User: The target is the excreted virulence factor EspC from Nocardia, possibly a single domain of it.

Target sequence: MSELEVDTEALRKAAGKGADISDAVDSRESRFVEILSRLWSPAVSGSDQYRQDFEHGIGGQPGFRVGSEAVKEGMGVQKQYTSDVSQAQRDFANQLEVAEEASRRSFE

Starting minibinder: MDVIEEANKIFIERQFEAVLNILKSAIKHYKKYKDELSPEHKEQIKLSLEIGDIFVAVSLPPESKKVLKELKKEVKKELD

Backbone model:
Amino acid sequence: MSELEVDTEALRKAAGKGADISDAVDSRESRFVEILSRLWSPAVSGSDQYRQDFEHGIGGQPGFRVGSEAVKEGMGVQKQYTSDVSQAQRDFANQLEVAEEASRRSFE
Amino acid sequence: MDVIEEANKIFIERQFEAVLNILKSAIKHYKKYKDELSPEHKEQIKLSLEIGDIFVAVSLPPESKKVLKELKKEVKKELD
Repeated sequence: MSELEVDTEALRKAAGKGADISDAVDSRESRFVEILSRLWSPAVSGSDQYRQDFEHGIGGQPGFRVGSEAVKEGMGVQKQYTSDVSQAQRDFANQLEVAEEASRRSFE
Repeated sequence: MDVIEEANKIFIERQFEAVLNILKSAIKHYKKYKDELSPEHKEQIKLSLEIGDIFVAVSLPPESKKVLKELKKEVKKELD
């Protein structure tokens, strides 16, 4: 059955793509964290009313601190998800290849 | 049917929407205090706009990129 062999190759290709996506998210997260560390440094962040409104919000909108932390958390979830699925696809492809090899040997 | 690609689109859409909302809030706040801003205040808003640049290389719809560009142009005009 050629479908099984095509599935393992497709699984490994998808896993590779997922790993590439996870790496891109990791890079984006690192850049995001770097900017946040500058935003919250003592040289920029402070206690005056402008900075408090910027960080905590006005007019019912969430402030920049809460919102940016939510974005950062989302990148972390995205990174972990894509990495985990990519690894699972590789593991499954490995299991299918082991089973296919065992089946092939039983005919000999 | 790549599950990772479908999930990735959802993650990016949610992240972009959140970034837009916090930038809109930052610009509204900037406009409220425009005549009272110190150099440090201006640096904070400039840094917040760099958050938007992170998403320039992501595959966003053209309308989304246009909104980011207009927001940055508006703030840049006011900072000068």

Model: All structures and outcomes here are computed, with each effect judged by comparing predicted interfaces rather than by measurement.

User: With the starting design as the reference, is the first trial, I4V/A7K/F11Y/I54M, a predicted gain, loss or no change?

Model: A loss. The shorter V4 keeps the target's V85 but no longer reaches G18 or T82, and M54 gives up the target's I35. K7 and Y11 keep their predecessors' partners. Thinner packing may be the cause, but no single swap can be blamed.

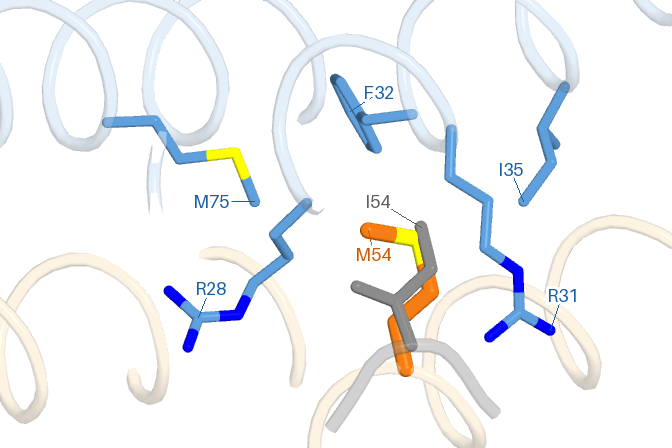
I54M beside the target's R28, R31, F32 and I35, with the old side chain gray, the new one orange and target residues blue. The close-ups each come from a single predicted structure, whose polar contacts are dashed; only those that persist from model to model count as bonds in the text.

User: Would S48D be a step backward for this binder?

Model: Yes, predicted binding worsens sharply. In the reference, S48 on the binder's second helix lies against the target's F54 and F64. With aspartate, the binder cannot be placed reliably, probably because burying a charge among aromatic rings costs too much.

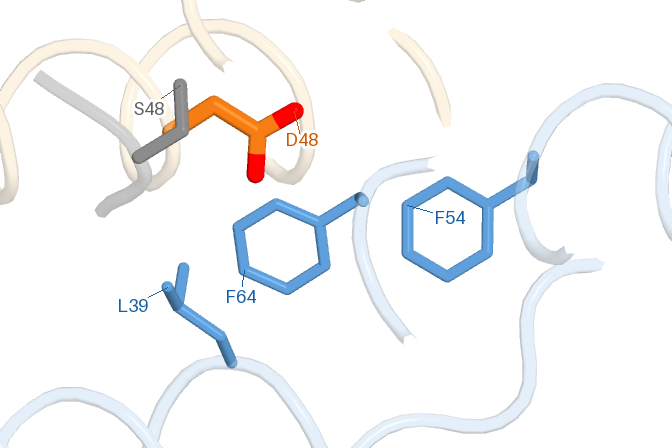
S48D with the target's L39, F54 and F64.

User: Does F11T/L47F/E50R/V58L leave predicted binding unchanged?

Model: No, it drops steeply. T11 keeps only the target's Q78, losing V77 and Y81. F47 trades the target's V44 for I35, and L58 only grazes its R28. R50 loses the salt bridge to the target's R38 and brings like charges near each other, a plausible contributor.

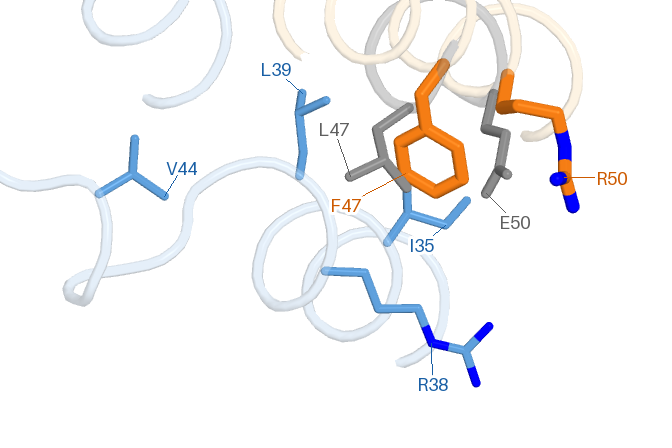
L47F and E50R near the target's I35, R38, L39 and V44.

User: What is the expected binding consequence of L47R?

Model: None. The binder's leucine rests against the target's R38, L39 and V44. Arginine keeps L39 and hydrogen-bonds to the backbone of R38, which may offset the lost packing.

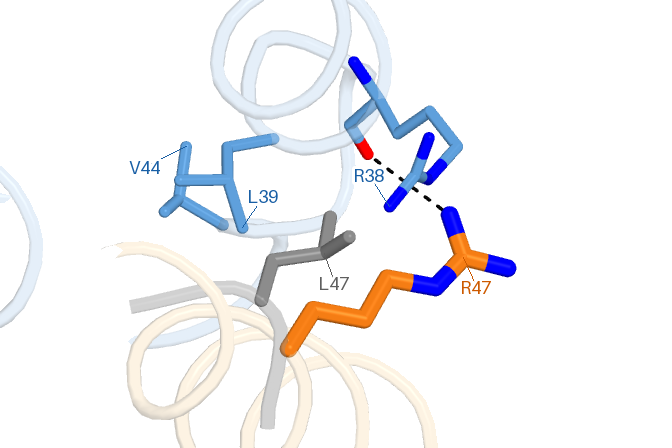
L47R with the target's R38, L39 and V44.

User: Quick check on F11L: is the prediction a gain, loss or wash?

Model: A wash. On the binder's first helix, phenylalanine covers the target's V77, Q78 and Y81, while leucine reaches only Q78. The ring's extra coverage apparently adds little.

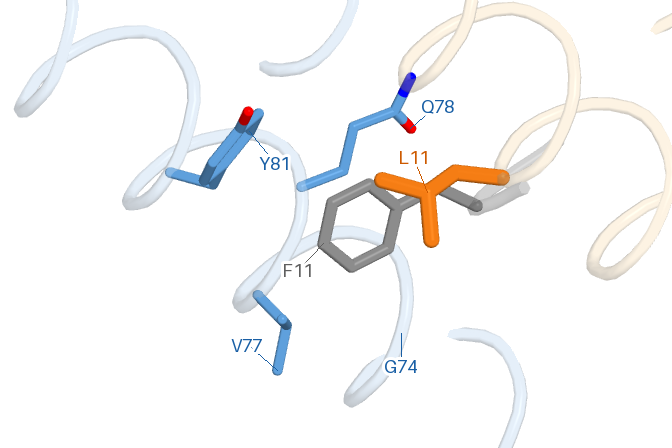
F11L beside the target's V77, Q78 and Y81.

User: Predicted gain, loss or no change from H41F/E50K/I51F/I54L?

Model: A large loss. F41 cannot make the histidine's hydrogen bond to the target's D48, and K50 forfeits the salt bridge to its R38. F51 exchanges the target's F64 for L39, while L54 slips off its I35. The missing polar links are suspects, though the added bulk could matter too.

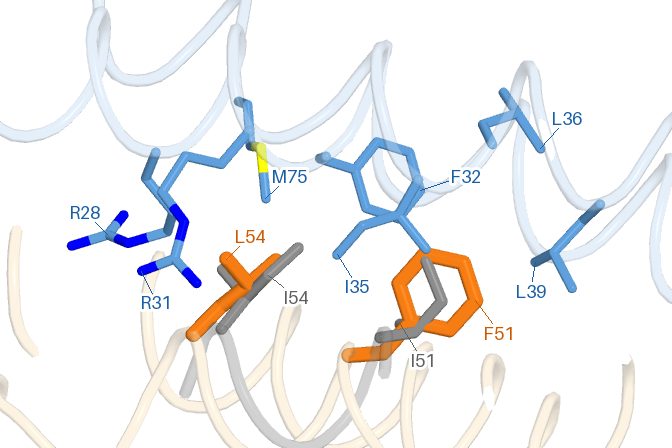
I51F and I54L among the target's R28, R31, F32, I35 and L39.

User: Would I4M/L37A/E50L/D53N set the binder back?

Model: Yes, modelled binding is much worse. M4 keeps the isoleucine's partners, but A37 no longer reaches the target's Y50, and N53 loses a faint touch on its R31. L50 stays on the target's I35 but cannot pair with R38. The binder's H41 also loses its hydrogen bond, so the damage may be shared.

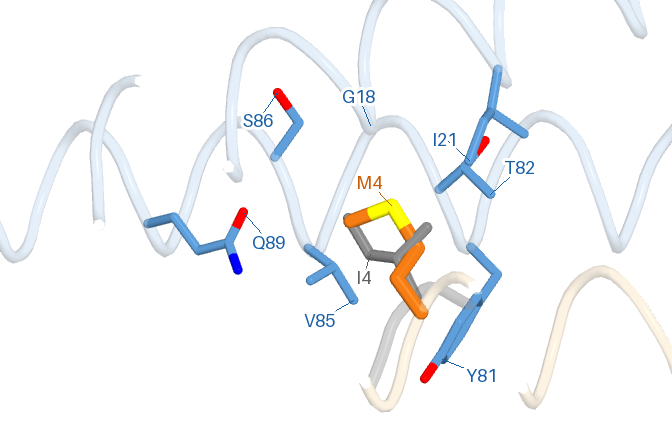
I4M with the target's G18, T82 and V85.

User: Does A7K/L23H/H29Y/H41F leave binding where it is?

Model: No, it is predicted to go down. K7 stays on the target's Y81, while H23 loses a light contact with its F64. Y29 moves the backbone hydrogen bond from the target's Y50 to D53 and stops packing against Y50 and I58. F41 again lacks the bond to the target's D48. The histidines at 29 and 41 may fit this patch better than larger rings.

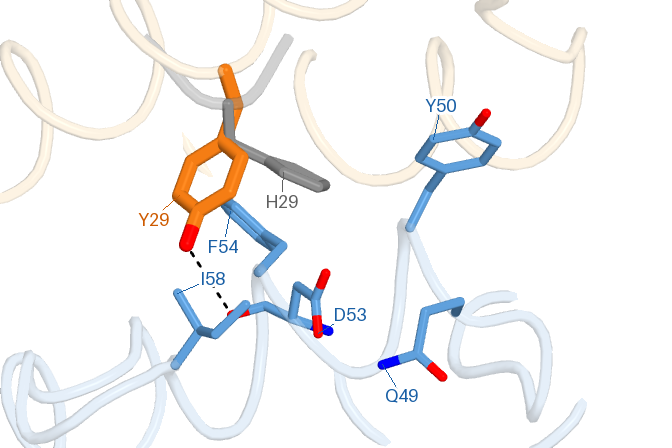
H29Y with the target's Y50, D53, F54 and I58.

User: A verdict on the modelled effect of F11R/S48L/E50P/F55W?

Model: Decline. R11 loses the target's V77, L48 leaves its F54 and F64 for L39, and W55 leaves its R28 for F32 and V71 while keeping M75. P50 removes the salt bridge and may strain the helix. The binder's I51 also loses the target's F64, suggesting a poorer fit in this hydrophobic region.

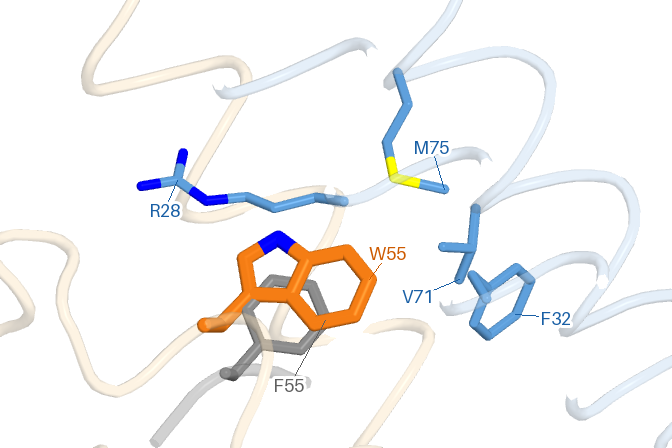
F55W among the target's R28, F32, V71 and M75.

User: And V19L/H41E/I54L/F55L: expected gain, loss or wash?

Model: A heavy loss. L54 keeps the same partners, but L19 only brushes the target's V71, and L55 leaves its R28 and hardly reaches M75. E41 hydrogen-bonds to the backbone of the target's S47 instead of to D48. Repulsion from that aspartate may contribute.

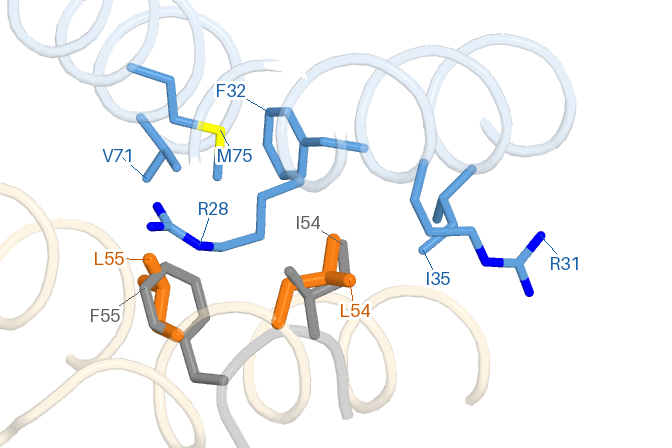
I54L and F55L near the target's R28, F32, I35 and M75.

User: Gain, loss or no change predicted for Y30D/L37I/I54P/F55L?

Model: Essentially no change. D30 and I37 lose touch with the target's Y50, and L55 only skims its R28, so those contacts look dispensable here. P54 keeps the isoleucine's partners, the target's R28, R31, F32 and I35. Proline usually disrupts a helix, and the contacts don't explain why it is tolerated.

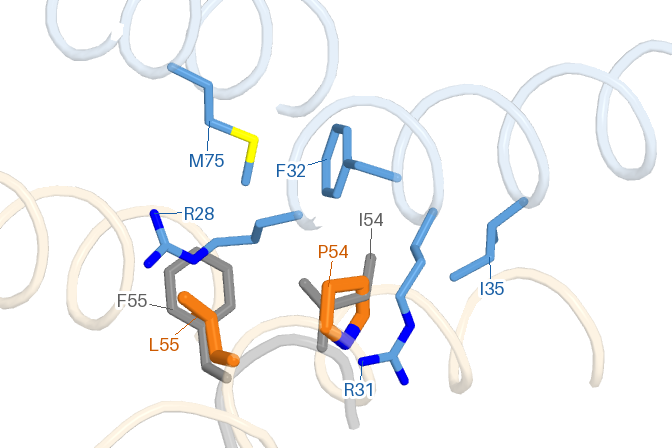
I54P and F55L with the target's R28, R31, F32 and I35.

User: Would F11V/Y33K/L47F/S48I be a step backward?

Model: Yes, predicted binding worsens. V11 retains only the target's Q78, and K33 keeps its Y50 but loses the hydrogen bond to D53. F47 adds the target's I35, whereas I48 loses its F64. Enlarging these neighboring side chains together may crowd the interface.

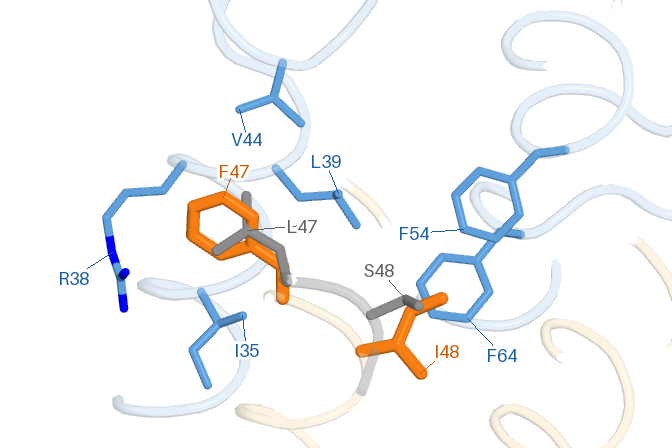
L47F and S48I near the target's R38, L39, F54 and F64.

User: Does L47F alone leave binding unchanged?

Model: No, computed binding goes down. The ring keeps the target's R38 and L39 but misses V44, and the binder's V19 and A26 lose contacts too. Since arginine is tolerated here, the trouble may be the ring's rigid shape. This swap could account for part of the earlier losses that include it.

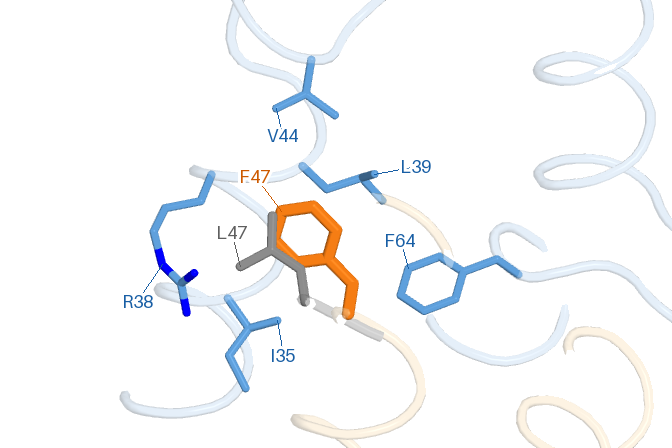
L47F with the target's R38, L39 and V44.

User: What is predicted for Q15E/I22L/E40Y/D53L?

Model: Decline, and a steep one. E15 trades a hydrogen bond to the target's Q78 for a salt bridge to R28, and L22 adds its F32. Y40 and L53 lose what were only faint contacts. The binder shifts on the target, and its H41 loses the target's D48 and Y50, so the new contacts may come at the expense of overall fit.

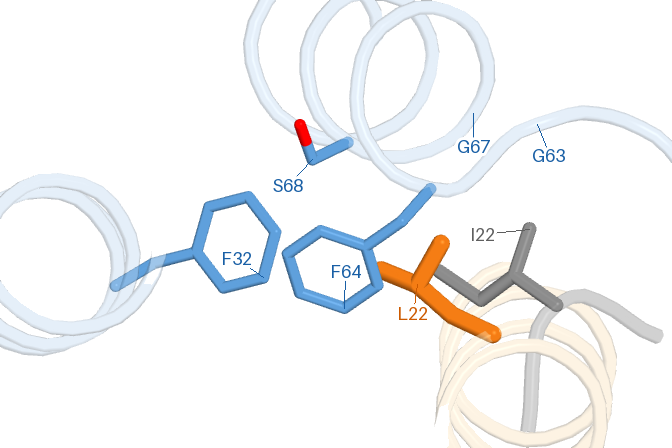
I22L with the target's F32, F64, G67 and S68.

User: Quick check on S48V: modelled gain, loss or wash?

Model: A wash. Like serine, valine sits against the target's F54 and F64, so the hydroxyl seems unnecessary. Given the results with aspartate, leucine and isoleucine, this spot appears to suit a small, uncharged side chain.

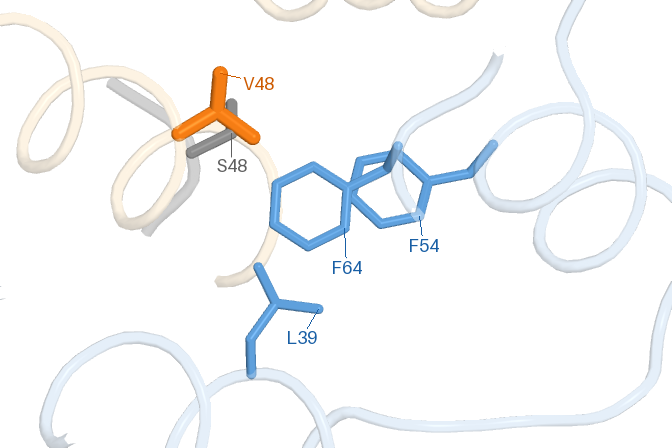
S48V beside the target's L39, F54 and F64.

User: Predicted gain, loss or no change from I51L?

Model: A gain. Leucine keeps the target's F32, I35 and F64 and also reaches L36. The binder's Q15 picks up the target's V71 and its V19 picks up F32, although its F11 loses Y81. Branching farther from the backbone probably lets leucine fill this hydrophobic pocket better without phenylalanine's bulk. I51L is carried forward in the new reference.

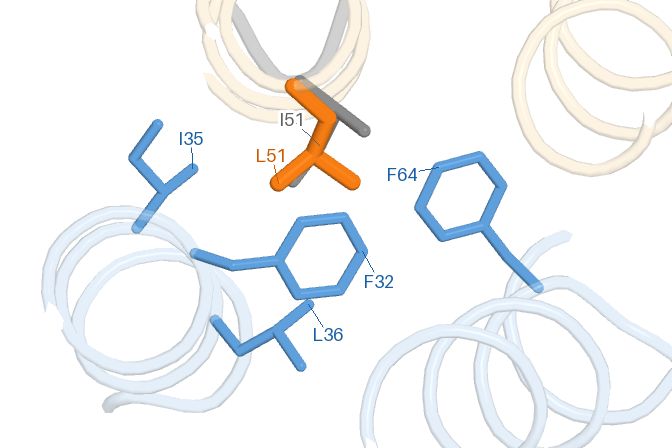
I51L among the target's F32, I35, L36 and F64.

User: Would F11M/N21R/Y33H/K77S be a step backward from there?

Model: No, a predicted step forward. M11 keeps the target's Q78 and exchanges V77 for Y81, while H33 stays on its Y50 as the tyrosine does. Binder positions 21 and 77 make no lasting contact before or after, and the binder's E43 gains the target's V44. Methionine's flexibility may help, but no swap can be credited individually. All four join the reference.

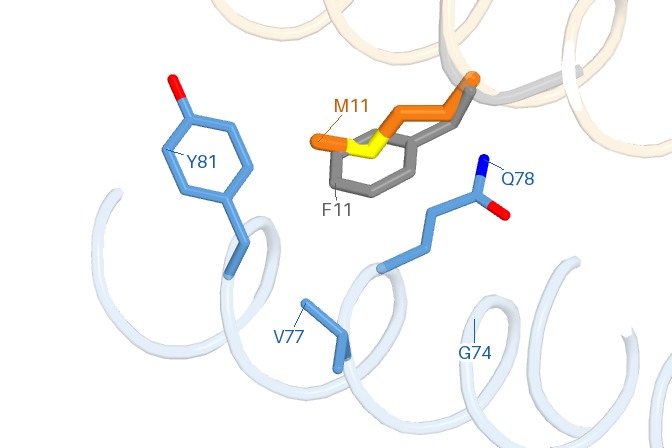
F11M with the target's V77, Q78 and Y81.

User: Does N8Y/E40D/I54D/F55Y leave predicted binding unchanged?

Model: No, it falls a long way, so the reference stays. Y8 keeps the target's I21 but loses the hydrogen bond to Q78, and the shorter D40 scarcely reaches its R51. D54 forms a salt bridge to the target's R31 but abandons F32 and I35, while Y55 loses its F32 and M75. The new charge pair probably cannot repay the lost hydrophobic packing.

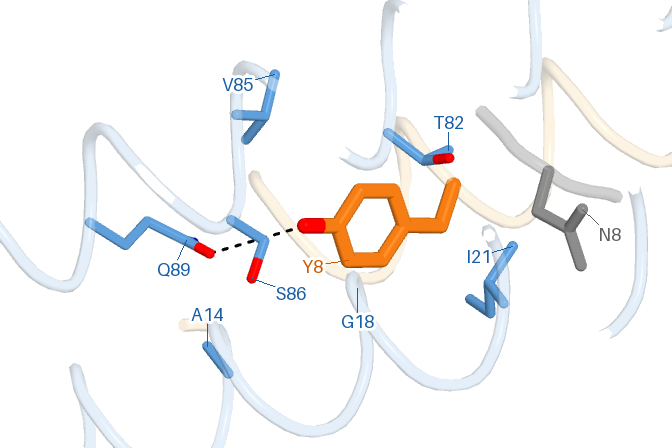
N8Y near the target's G18, I21 and T82.

User: Which design is best overall?

Model: The one carrying F11M/N21R/Y33H/I51L/K77S. It is predicted to bind far better than the start, with a confidently modelled interface.

Final sequence: MDVIEEANKIMIERQFEAVLRILKSAIKHYKKHKDELSPEHKEQIKLSLELGDIFVAVSLPPESKKVLKELKKEVKSELD

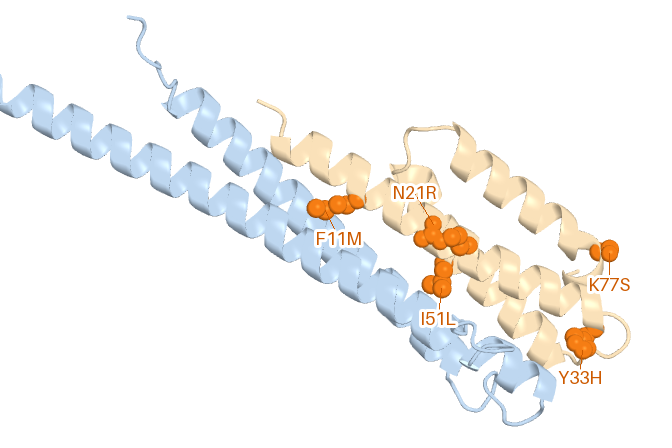
The whole final complex, with the target pale blue, the binder pale orange and side chains that differ from the start as orange spheres.

User: What does this target want from a binder?

Model: The predictions favor well-fitted nonpolar side chains against the target's F32, I35, L36 and F64. Leucine at binder position 51 has the clearest support, with V19, I22, I54 and F55 around it, though 54 and 55 tolerate some change. Binder position 48 seems to need something small and uncharged, such as serine or valine. Position 47 accepts leucine or arginine, and position 11 does not need a ring. The binder's I4 covers the target's G18, T82 and V85.

The predictions also favor keeping the polar links: the binder's E50 to the target's R38, H41 to its D48, H29 to its Y50 backbone, and N8 and Q15 to its Q78. Every trial replacing one of these binder residues fares worse, though always alongside other swaps.

They argue against aspartate at binder position 48 and phenylalanine at 47 and, less directly, against trading hydrophobic packing or overall fit for a new salt bridge.